# Editing a two-helix minibinder against a bacterial CENP-V/GFA domain protein

The target, a bacterial CENP-V/GFA domain-containing protein: MATTYEGGCACSAVRFRLTSEPMFVHCCHCTECQRLTGSAFAINALIEADRVHLLRGTPQARVVPTDPGRTRTEFRCPDCGVALWGHHPDLGDRVALVHAGTLDHGRELVPQAHCFTQSRLPWVLLPPDVHAADAHYELEACWPASSLARLDAALEPE

The starting binder: WDERRYEYWKRWLQGLYARRLAYFEKKVKEKGGKSPEERKKLVAEFQAKLEEQMEKKLAEYEKRLRA

Here is the predicted structure of the unmutated complex.
């Protein structure tokens, strides 16, 4: 049976669930993610967008910066402003990057890789055995085969 | 370091698009009902679309980086 995760914004106006486990979970330490979250890093739970189901409310789409000169779409609670998930321009609209901190039991989603550690805050320590990359990690080096198969299907042309 | 970031993003995009192309070729072959020549044409057309998309993305990124 697939694992189910419920989450939502701070004010409960928007609630959602993931209908399966994510394809992959990573921590991104880039400065854009630090600014986006107001924190040390973003924890992205990557999942097929059609596996993110609304339970209550409708988040509002916002276009925000991601990399220098590039943008991504983020979905936020219209009432409290909490960012729930987004889409990266390279992965398209069929892949969601869910902010793991918005999941009720998100602490159970252990990051499988860390990226952009070149801008990691110096007091944030990483587990010694986790894959960590100065910039982006290599997909084939980090993602299990089953997760790569899910990604391939999600990137299939329509 | 900006140059290193550009090269990382370029390699990332190249790798991603190579994976998308390989998956497309696999799915075309699995469908069946097409000759080897027809499959080759479909794969080449998709590759050309991906290369055009990648060139546009890299050009826009380079333009913004140099501004």
């Amino acid at each position: 049976m697939a694992t189910t995760y419920e989450g939502g914004c701070a004010c409960s106006a928007v609630r959602f669930r993931l209908t399966s486990e994510p394809m992959f979970v990573h921590c991104c330490h880039c400065t854009e993610c630090q600014r986006l979250t107001g924190s040390a890093f973003a924890i992205n739970a990557l999942i097929e967008a059609d596996r993110v189901h609304l339970l209550r409310g409708t988040p509002q789409a916002r276009v925000v910066p991601t990399d220098p000169g590039r943008t991504r779409t983020e979905f936020r609670c219209p009432d409290c402003g909490v960012a729930l998930w987004g889409h990266h321009p390279d992965l398209g609209d069929r892949v969601a990057l869910v902010h793991a901190g918005t999941l009720d039991h998100g602490r159970e989603l252990v990051p499988q890789a860390h990226c952009f550690t070149q801008s990691r805050l110096p007091w944030v320590l990483l587990p010694p055995d986790v894959h960590a990359a100065d910039a982006h990690y290599e997909l084939e080096a980090c993602w299990p085969a089953s997760s790569l198969a899910r990604l391939d299907a999600a990137l299939e042309p329509e | 370091w900006d140059e290193r970031r550009y090269e990382y993003w370029k390699r990332w995009l190249q790798g991603l698009y190579a994976r998308r192309l390989a998956y497309f070729e696999k799915k075309v072959k699995e469908k069946g009902g097409k000759s080897p020549e027809e499959r080759k044409k479909l794969v080449a057309e998709f590759q050309a679309k991906l290369e055009e998309q990648m060139e546009k993305k890299l050009a826009e990124y380079e333009k913004r980086l140099r501004a």

The binder's first helix runs from target Ala135 and His136, past Asp90 and Leu91, to a helical patch bearing Glu140, Asp152 and Leu155. Its second helix reaches target Gly69, Pro89, Asp90 and Pro157. All structures and binding effects here are computed, not measured. Each round edits the baseline, the best design so far.

## 1. Binder positions 8 and 27

Asparagine in place of Tyr8, with arginine in place of Lys27, yields a much tighter predicted binder. Both lie in the first helix. Tyr8 rests against target Ala135, whereas asparagine also reaches target His136 and hydrogen-bonds to its backbone. Lys27 only grazes target Glu156, while arginine lies against it and forms a salt bridge. Either new polar contact could explain the gain, and both edits enter the baseline.

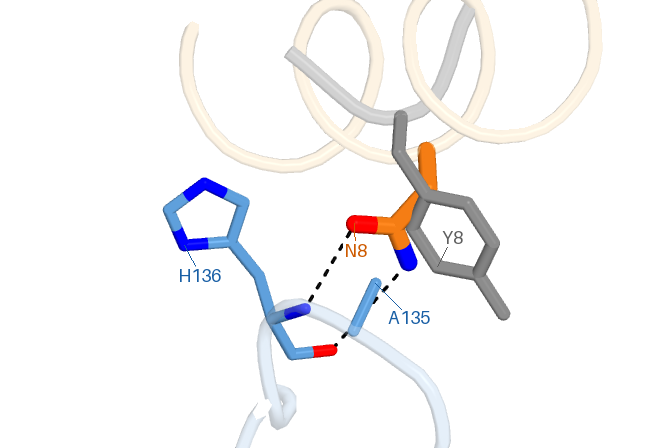
Asparagine in place of Tyr8 near target Ala135 and His136, with the old side chain gray, the new one orange and target residues blue. Throughout, dashed lines are the polar contacts of just the one model drawn; the text goes by what most predictions agree on, which may be fewer bonds.

## 2. Binder positions 8, 23, 57 and 64

Between the baseline and a variant with phenylalanine in place of Asn8, leucine in place of Tyr23, tryptophan in place of Lys57 and histidine in place of Arg64, prediction strongly favors the baseline. The variant has no reliable pose. Phenylalanine cannot supply Asn8's hydrogen bond, and tryptophan cannot reproduce the salt bridge from Lys57, in the second helix, to target Asp90. Both losses may contribute.

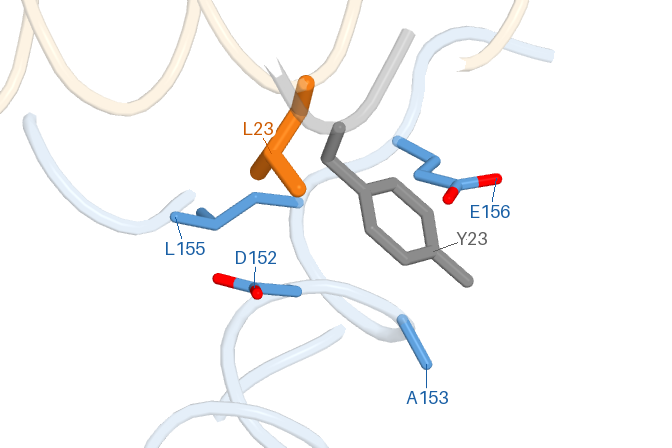
Leucine in place of Tyr23, with target Asp152, Ala153, Leu155 and Glu156.

## 3. Binder positions 13, 20, 46 and 57

With alanine in place of Leu13, tyrosine in place of Arg20 and of Phe46, and leucine in place of Lys57, predicted engagement falls sharply. The model cannot place this variant with confidence. The original residues touch target Asp90, Leu155 and Pro157, and Lys57 also hydrogen-bonds to the backbone of target Pro89. Losing lysine's polar contacts is one plausible cause.

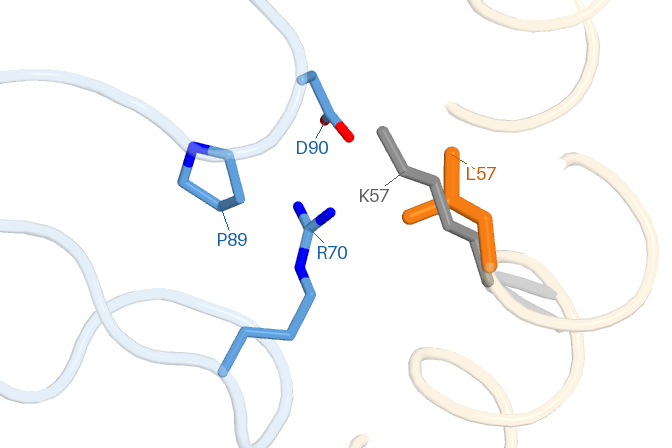
Leucine in place of Lys57, overlaid on the baseline pose with target Arg70, Pro89 and Asp90.

## 4. Binder positions 13 and 19

Phenylalanine in place of Leu13, with glutamate in place of Arg19, gives far weaker predicted binding. No dependable pose emerges. Arg19, midway along the first helix, forms salt bridges with target Glu140 and Asp152 and lies against target Leu148. Glutamate between those two acids would probably be repelled.

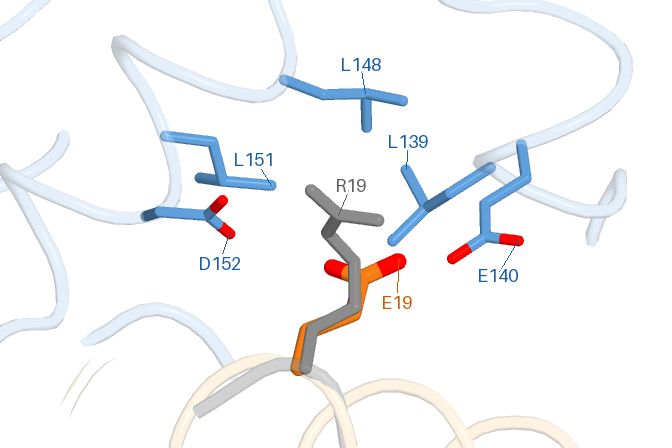
Glutamate in place of Arg19, overlaid on the baseline pose with target Glu140, Leu148 and Asp152.

## 5. Binder positions 5, 9, 52 and 61

Set against the baseline, a variant with methionine in place of Arg5, tyrosine in place of Trp9, alanine in place of Glu52 and phenylalanine in place of Tyr61 is the better predicted binder. Methionine gives up salt bridges to target Glu32 and Asp67 and settles against target Ala135. Tyr9 keeps the hydrogen bond to target Asp90 and adds packing there, while binder Asn8 gains a further hydrogen bond to target His136. Positions 52 and 61 make no lasting target contact. A closer local fit may outweigh the lost salt bridges, and all four edits are kept.

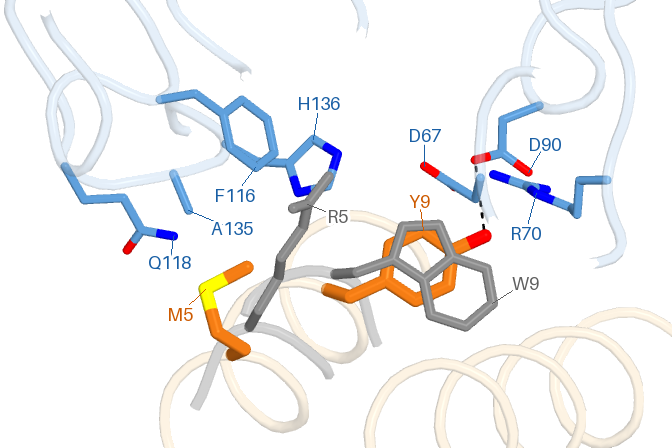
Methionine in place of Arg5 and tyrosine in place of Trp9, with target Asp67, Asp90, Ala135 and His136.

## 6. Binder positions 16 and 23

With lysine in place of Leu16 and phenylalanine in place of Tyr23, modelled engagement drops steeply. The pose becomes uncertain. Leu16 sits against target Leu91 and Leu155, a nonpolar setting likely to disfavor a charge. Phenylalanine removes only Tyr23's hydroxyl, so lysine is the likelier cause.

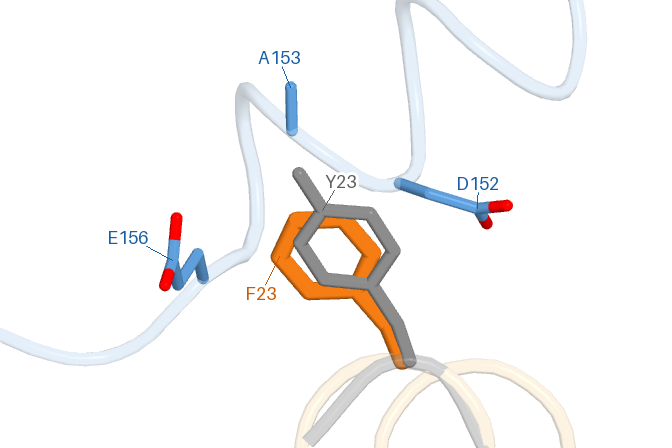
Phenylalanine in place of Tyr23, overlaid on the baseline pose with target Asp152, Ala153 and Glu156.

## 7. Binder positions 13, 46, 57 and 64

Phenylalanine in place of Leu13, isoleucine in place of Phe46, glutamate in place of Lys57 and glutamine in place of Arg64 yield a looser predicted binder. Phe13 meets target Arg70, and Ile46 still touches target Pro157. Glu57 pairs with target Arg70 but abandons Pro89 and Asp90, while Gln64 loses the salt bridge Arg64 now makes to target Asp67. The new pairing apparently fails to compensate. A pose survives with Phe13, which points toward Glu19 as the problem in round 4.

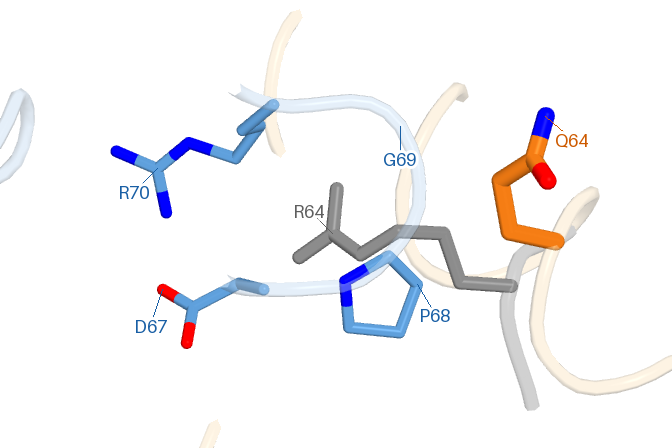
Glutamine in place of Arg64, with target Asp67, Pro68, Gly69 and Arg70.

## 8. Binder positions 11 and 23

Of the baseline and a variant with histidine in place of Arg11 and leucine in place of Tyr23, the baseline is expected to bind better. Histidine hydrogen-bonds to target Glu138, which arginine only brushes. Leucine keeps Tyr23's contacts with target Asp152 and Glu156 but loses Ala153, and binder Arg27 stops packing against target Glu156. Looser packing here may contribute.

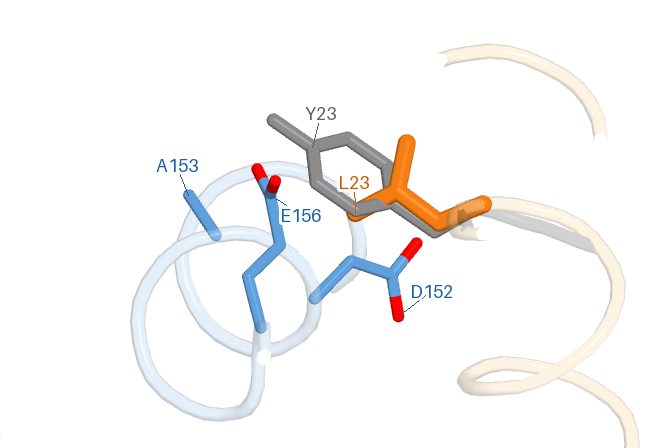
Leucine in place of Tyr23, with target Asp152, Ala153 and Glu156.

## 9. Binder positions 5 and 19

With isoleucine in place of Met5 and aspartate in place of Arg19, predicted engagement weakens greatly. No convincing pose results. Isoleucine keeps position 5 nonpolar, whereas aspartate again puts a negative charge by target Glu140 and Asp152, the more probable liability.

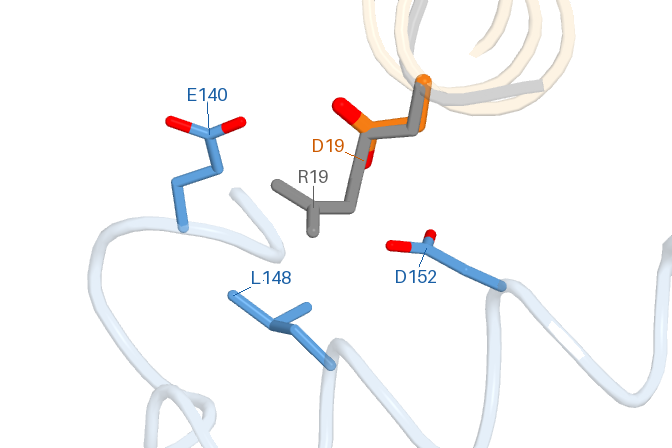
Aspartate in place of Arg19, overlaid on the baseline pose with target Glu140, Leu148 and Asp152.

## 10. Binder positions 8, 9, 19 and 46

Glutamine in place of Asn8, tryptophan in place of Tyr9, tyrosine in place of Arg19 and leucine in place of Phe46 produce a much looser binder in the model. Its placement is unreliable. Tyrosine cannot form Arg19's salt bridges, and the longer glutamine may miss Asn8's hydrogen bonds to target His136.

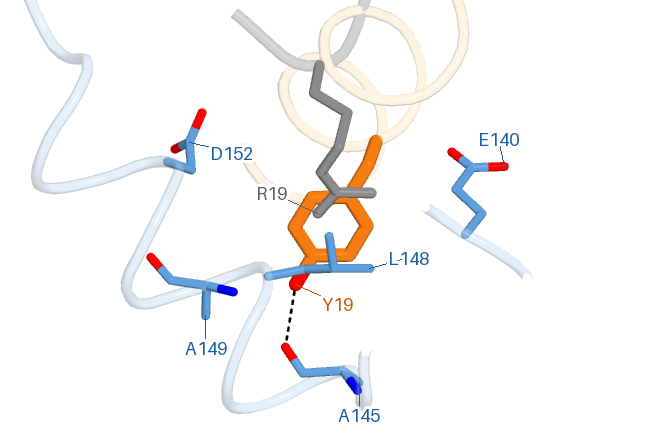
Tyrosine in place of Arg19, with target Glu140, Leu148 and Asp152.

## 11. Binder positions 9, 19, 20 and 27

Between the baseline and a variant with lysine in place of Tyr9 and of Arg27, and isoleucine in place of Arg19 and of Arg20, the baseline is by far the better predicted binder. The variant finds no trustworthy pose. It lacks the ring against target Asp90 and His136 and the charge facing target Glu140 and Asp152. Every Arg19 replacement so far accompanies a lost pose, suggesting that its charge matters, though none is tested alone.

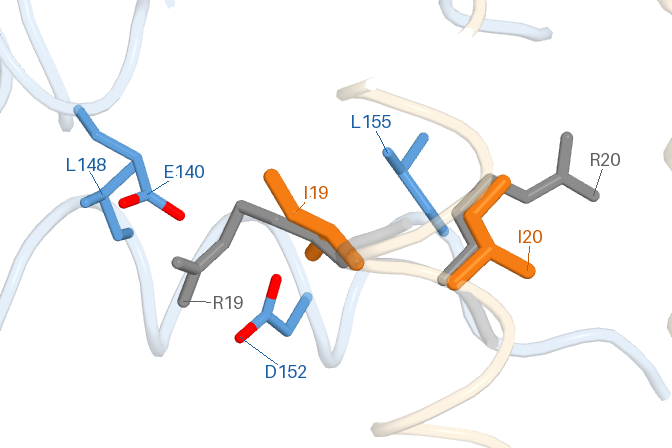
Isoleucine in place of Arg19 and of Arg20, overlaid on the baseline pose with target Glu140, Leu148, Asp152 and Leu155.

## 12. Binder positions 53 and 64

With glutamate in place of Gln53 and tyrosine in place of Arg64, predicted engagement strengthens. Position 53 has no persistent target contact. Tyr64 rests on target Pro68, giving up the salt bridge to target Asp67 but removing a positive charge near target Arg70. Binder Trp12 also regains its hydrogen bond to target Asp90 and its packing on target Leu139. Relieved repulsion and ring-on-proline packing may both help. Both edits join the baseline.

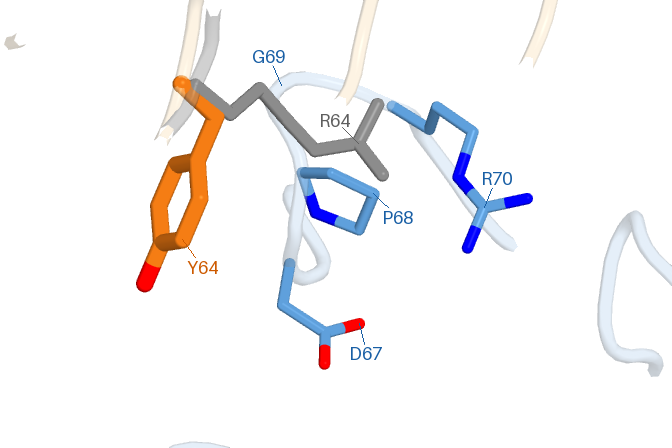
Tyrosine in place of Arg64, with target Asp67, Pro68, Gly69 and Arg70.

## 13. Binder positions 18 and 23

Glycine in place of Ala18, with threonine in place of Tyr23, yields a predicted binder roughly equivalent to the baseline, which stays. Position 18 makes no sustained target contact. Threonine touches only target Glu156, so the ring's contacts with target Asp152 and Ala153 appear dispensable here. The contacts do not explain why this variant fares better than those with leucine.

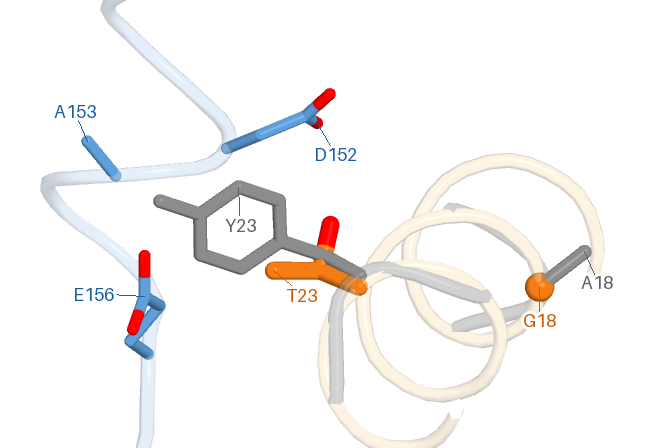
Threonine in place of Tyr23 and glycine in place of Ala18, with target Asp152, Ala153 and Glu156.

## 14. Binder positions 23 and 27

Of the baseline and a variant with isoleucine in place of Tyr23 and tyrosine in place of Arg27, the model much prefers the baseline. Isoleucine trades target Ala153 for Leu155. Tyr27 lacks the salt bridge to target Glu156 and lies on target Pro157, which binder Phe46 no longer touches. Binder Leu16 also leaves target Leu155, suggesting a wider disturbance of packing.

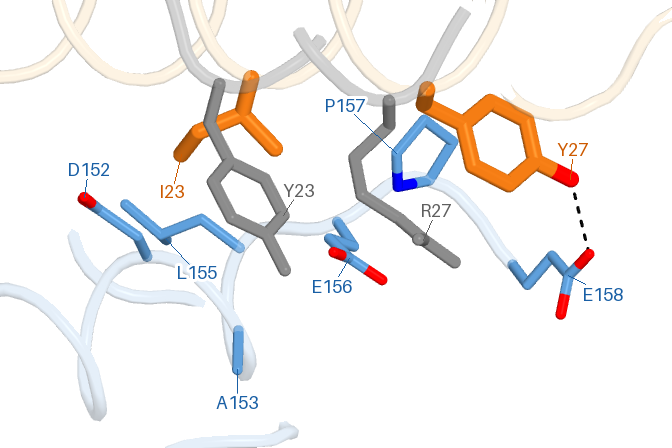
Isoleucine in place of Tyr23 and tyrosine in place of Arg27, with target Asp152, Leu155, Glu156 and Pro157.

## 15. Binder positions 16, 23, 27 and 61

With methionine in place of Leu16, leucine in place of Tyr23, glutamine in place of Arg27 and tyrosine in place of Phe61, computed engagement declines sharply. Methionine keeps target Leu155 but exchanges Asp90 and Leu91 for Leu139, while binder Trp12 loses Leu139 and its hydrogen bond to Asp90. Leu23 again misses target Ala153, Gln27 offers target Glu156 only a hydrogen bond, and Tyr61 makes no lasting contact. These changes may add up.

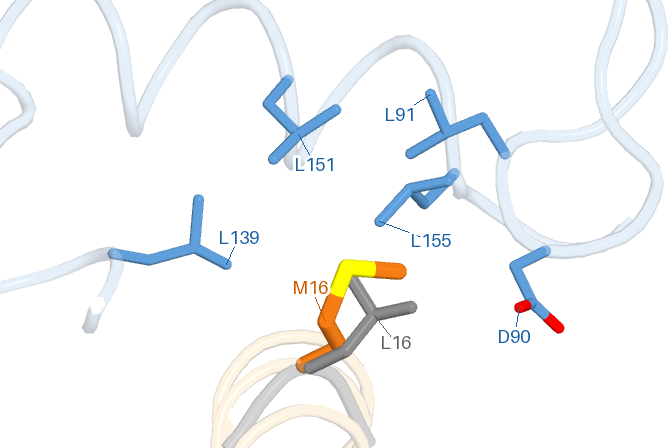
Methionine in place of Leu16, with target Asp90, Leu91, Leu139 and Leu155.

## 16. Binder positions 12, 27, 60 and 61

Phenylalanine in place of Trp12, lysine in place of Arg27, alanine in place of Glu60 and methionine in place of Phe61 leave predicted binding about level, and the baseline stays. Phe12 packs against target Asp90 and His136 without tryptophan's hydrogen bond, and Lys27 only skims target Glu156. Meanwhile Ala60 and Met61 settle on target Pro68, and binder Tyr64 hydrogen-bonds to target Asp67. Gains and losses may cancel.

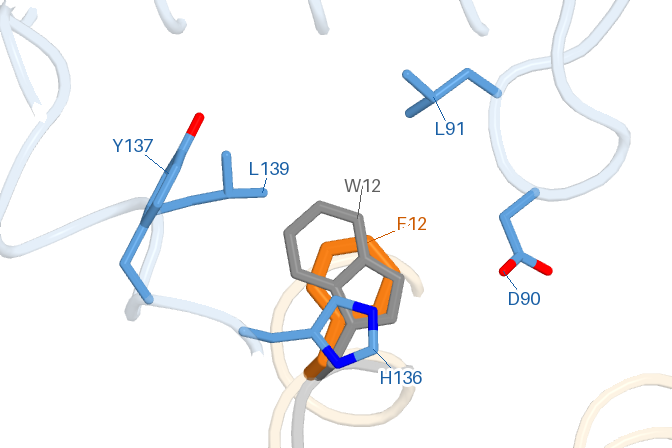
Phenylalanine in place of Trp12, with target Asp90, His136 and Leu139.

## The resulting design

The best design comes from round 12 and includes the edits of rounds 1 and 5. It has a confidently modelled interface and is predicted to bind far better than the start.

Its sequence: WDERMYENYKRWLQGLYARRLAYFEKRVKEKGGKSPEERKKLVAEFQAKLEAEMEKKLAEFEKYLRA

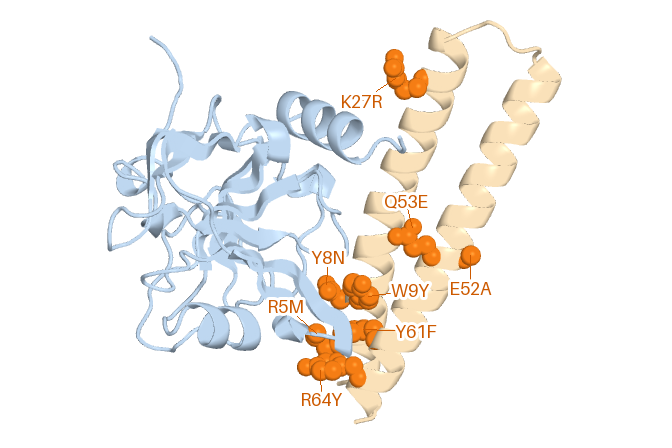
The final complex, with the target pale blue, the binder pale orange and side chains that differ from the start as orange spheres.

## What the predictions favor

Because edits come in groups, each preference is an inference. The predictions favor positive binder residues facing the target's acids: Arg19 between Glu140 and Asp152, Lys57 at Asp90, and Arg27 at Glu156, although lysine at 27 is tolerated in one combination. They also favor a short hydrogen-bonding residue, Asn8, at target His136, aromatic rings at binder positions 9 and 12 around target Asp90 and His136, and Leu16 against target Leu91 and Leu155. Binder Phe24 and Phe46 cover target Pro157, and an uncharged ring at position 64 suits target Pro68. Position 23 accepts tyrosine or threonine.

The predictions disfavor acidic or neutral residues at binder positions 19 and 57, lysine or methionine at 16, leucine or isoleucine at 23, and tyrosine or glutamine at 27. Salt bridges at the edges, from positions 5 and 64, appear expendable.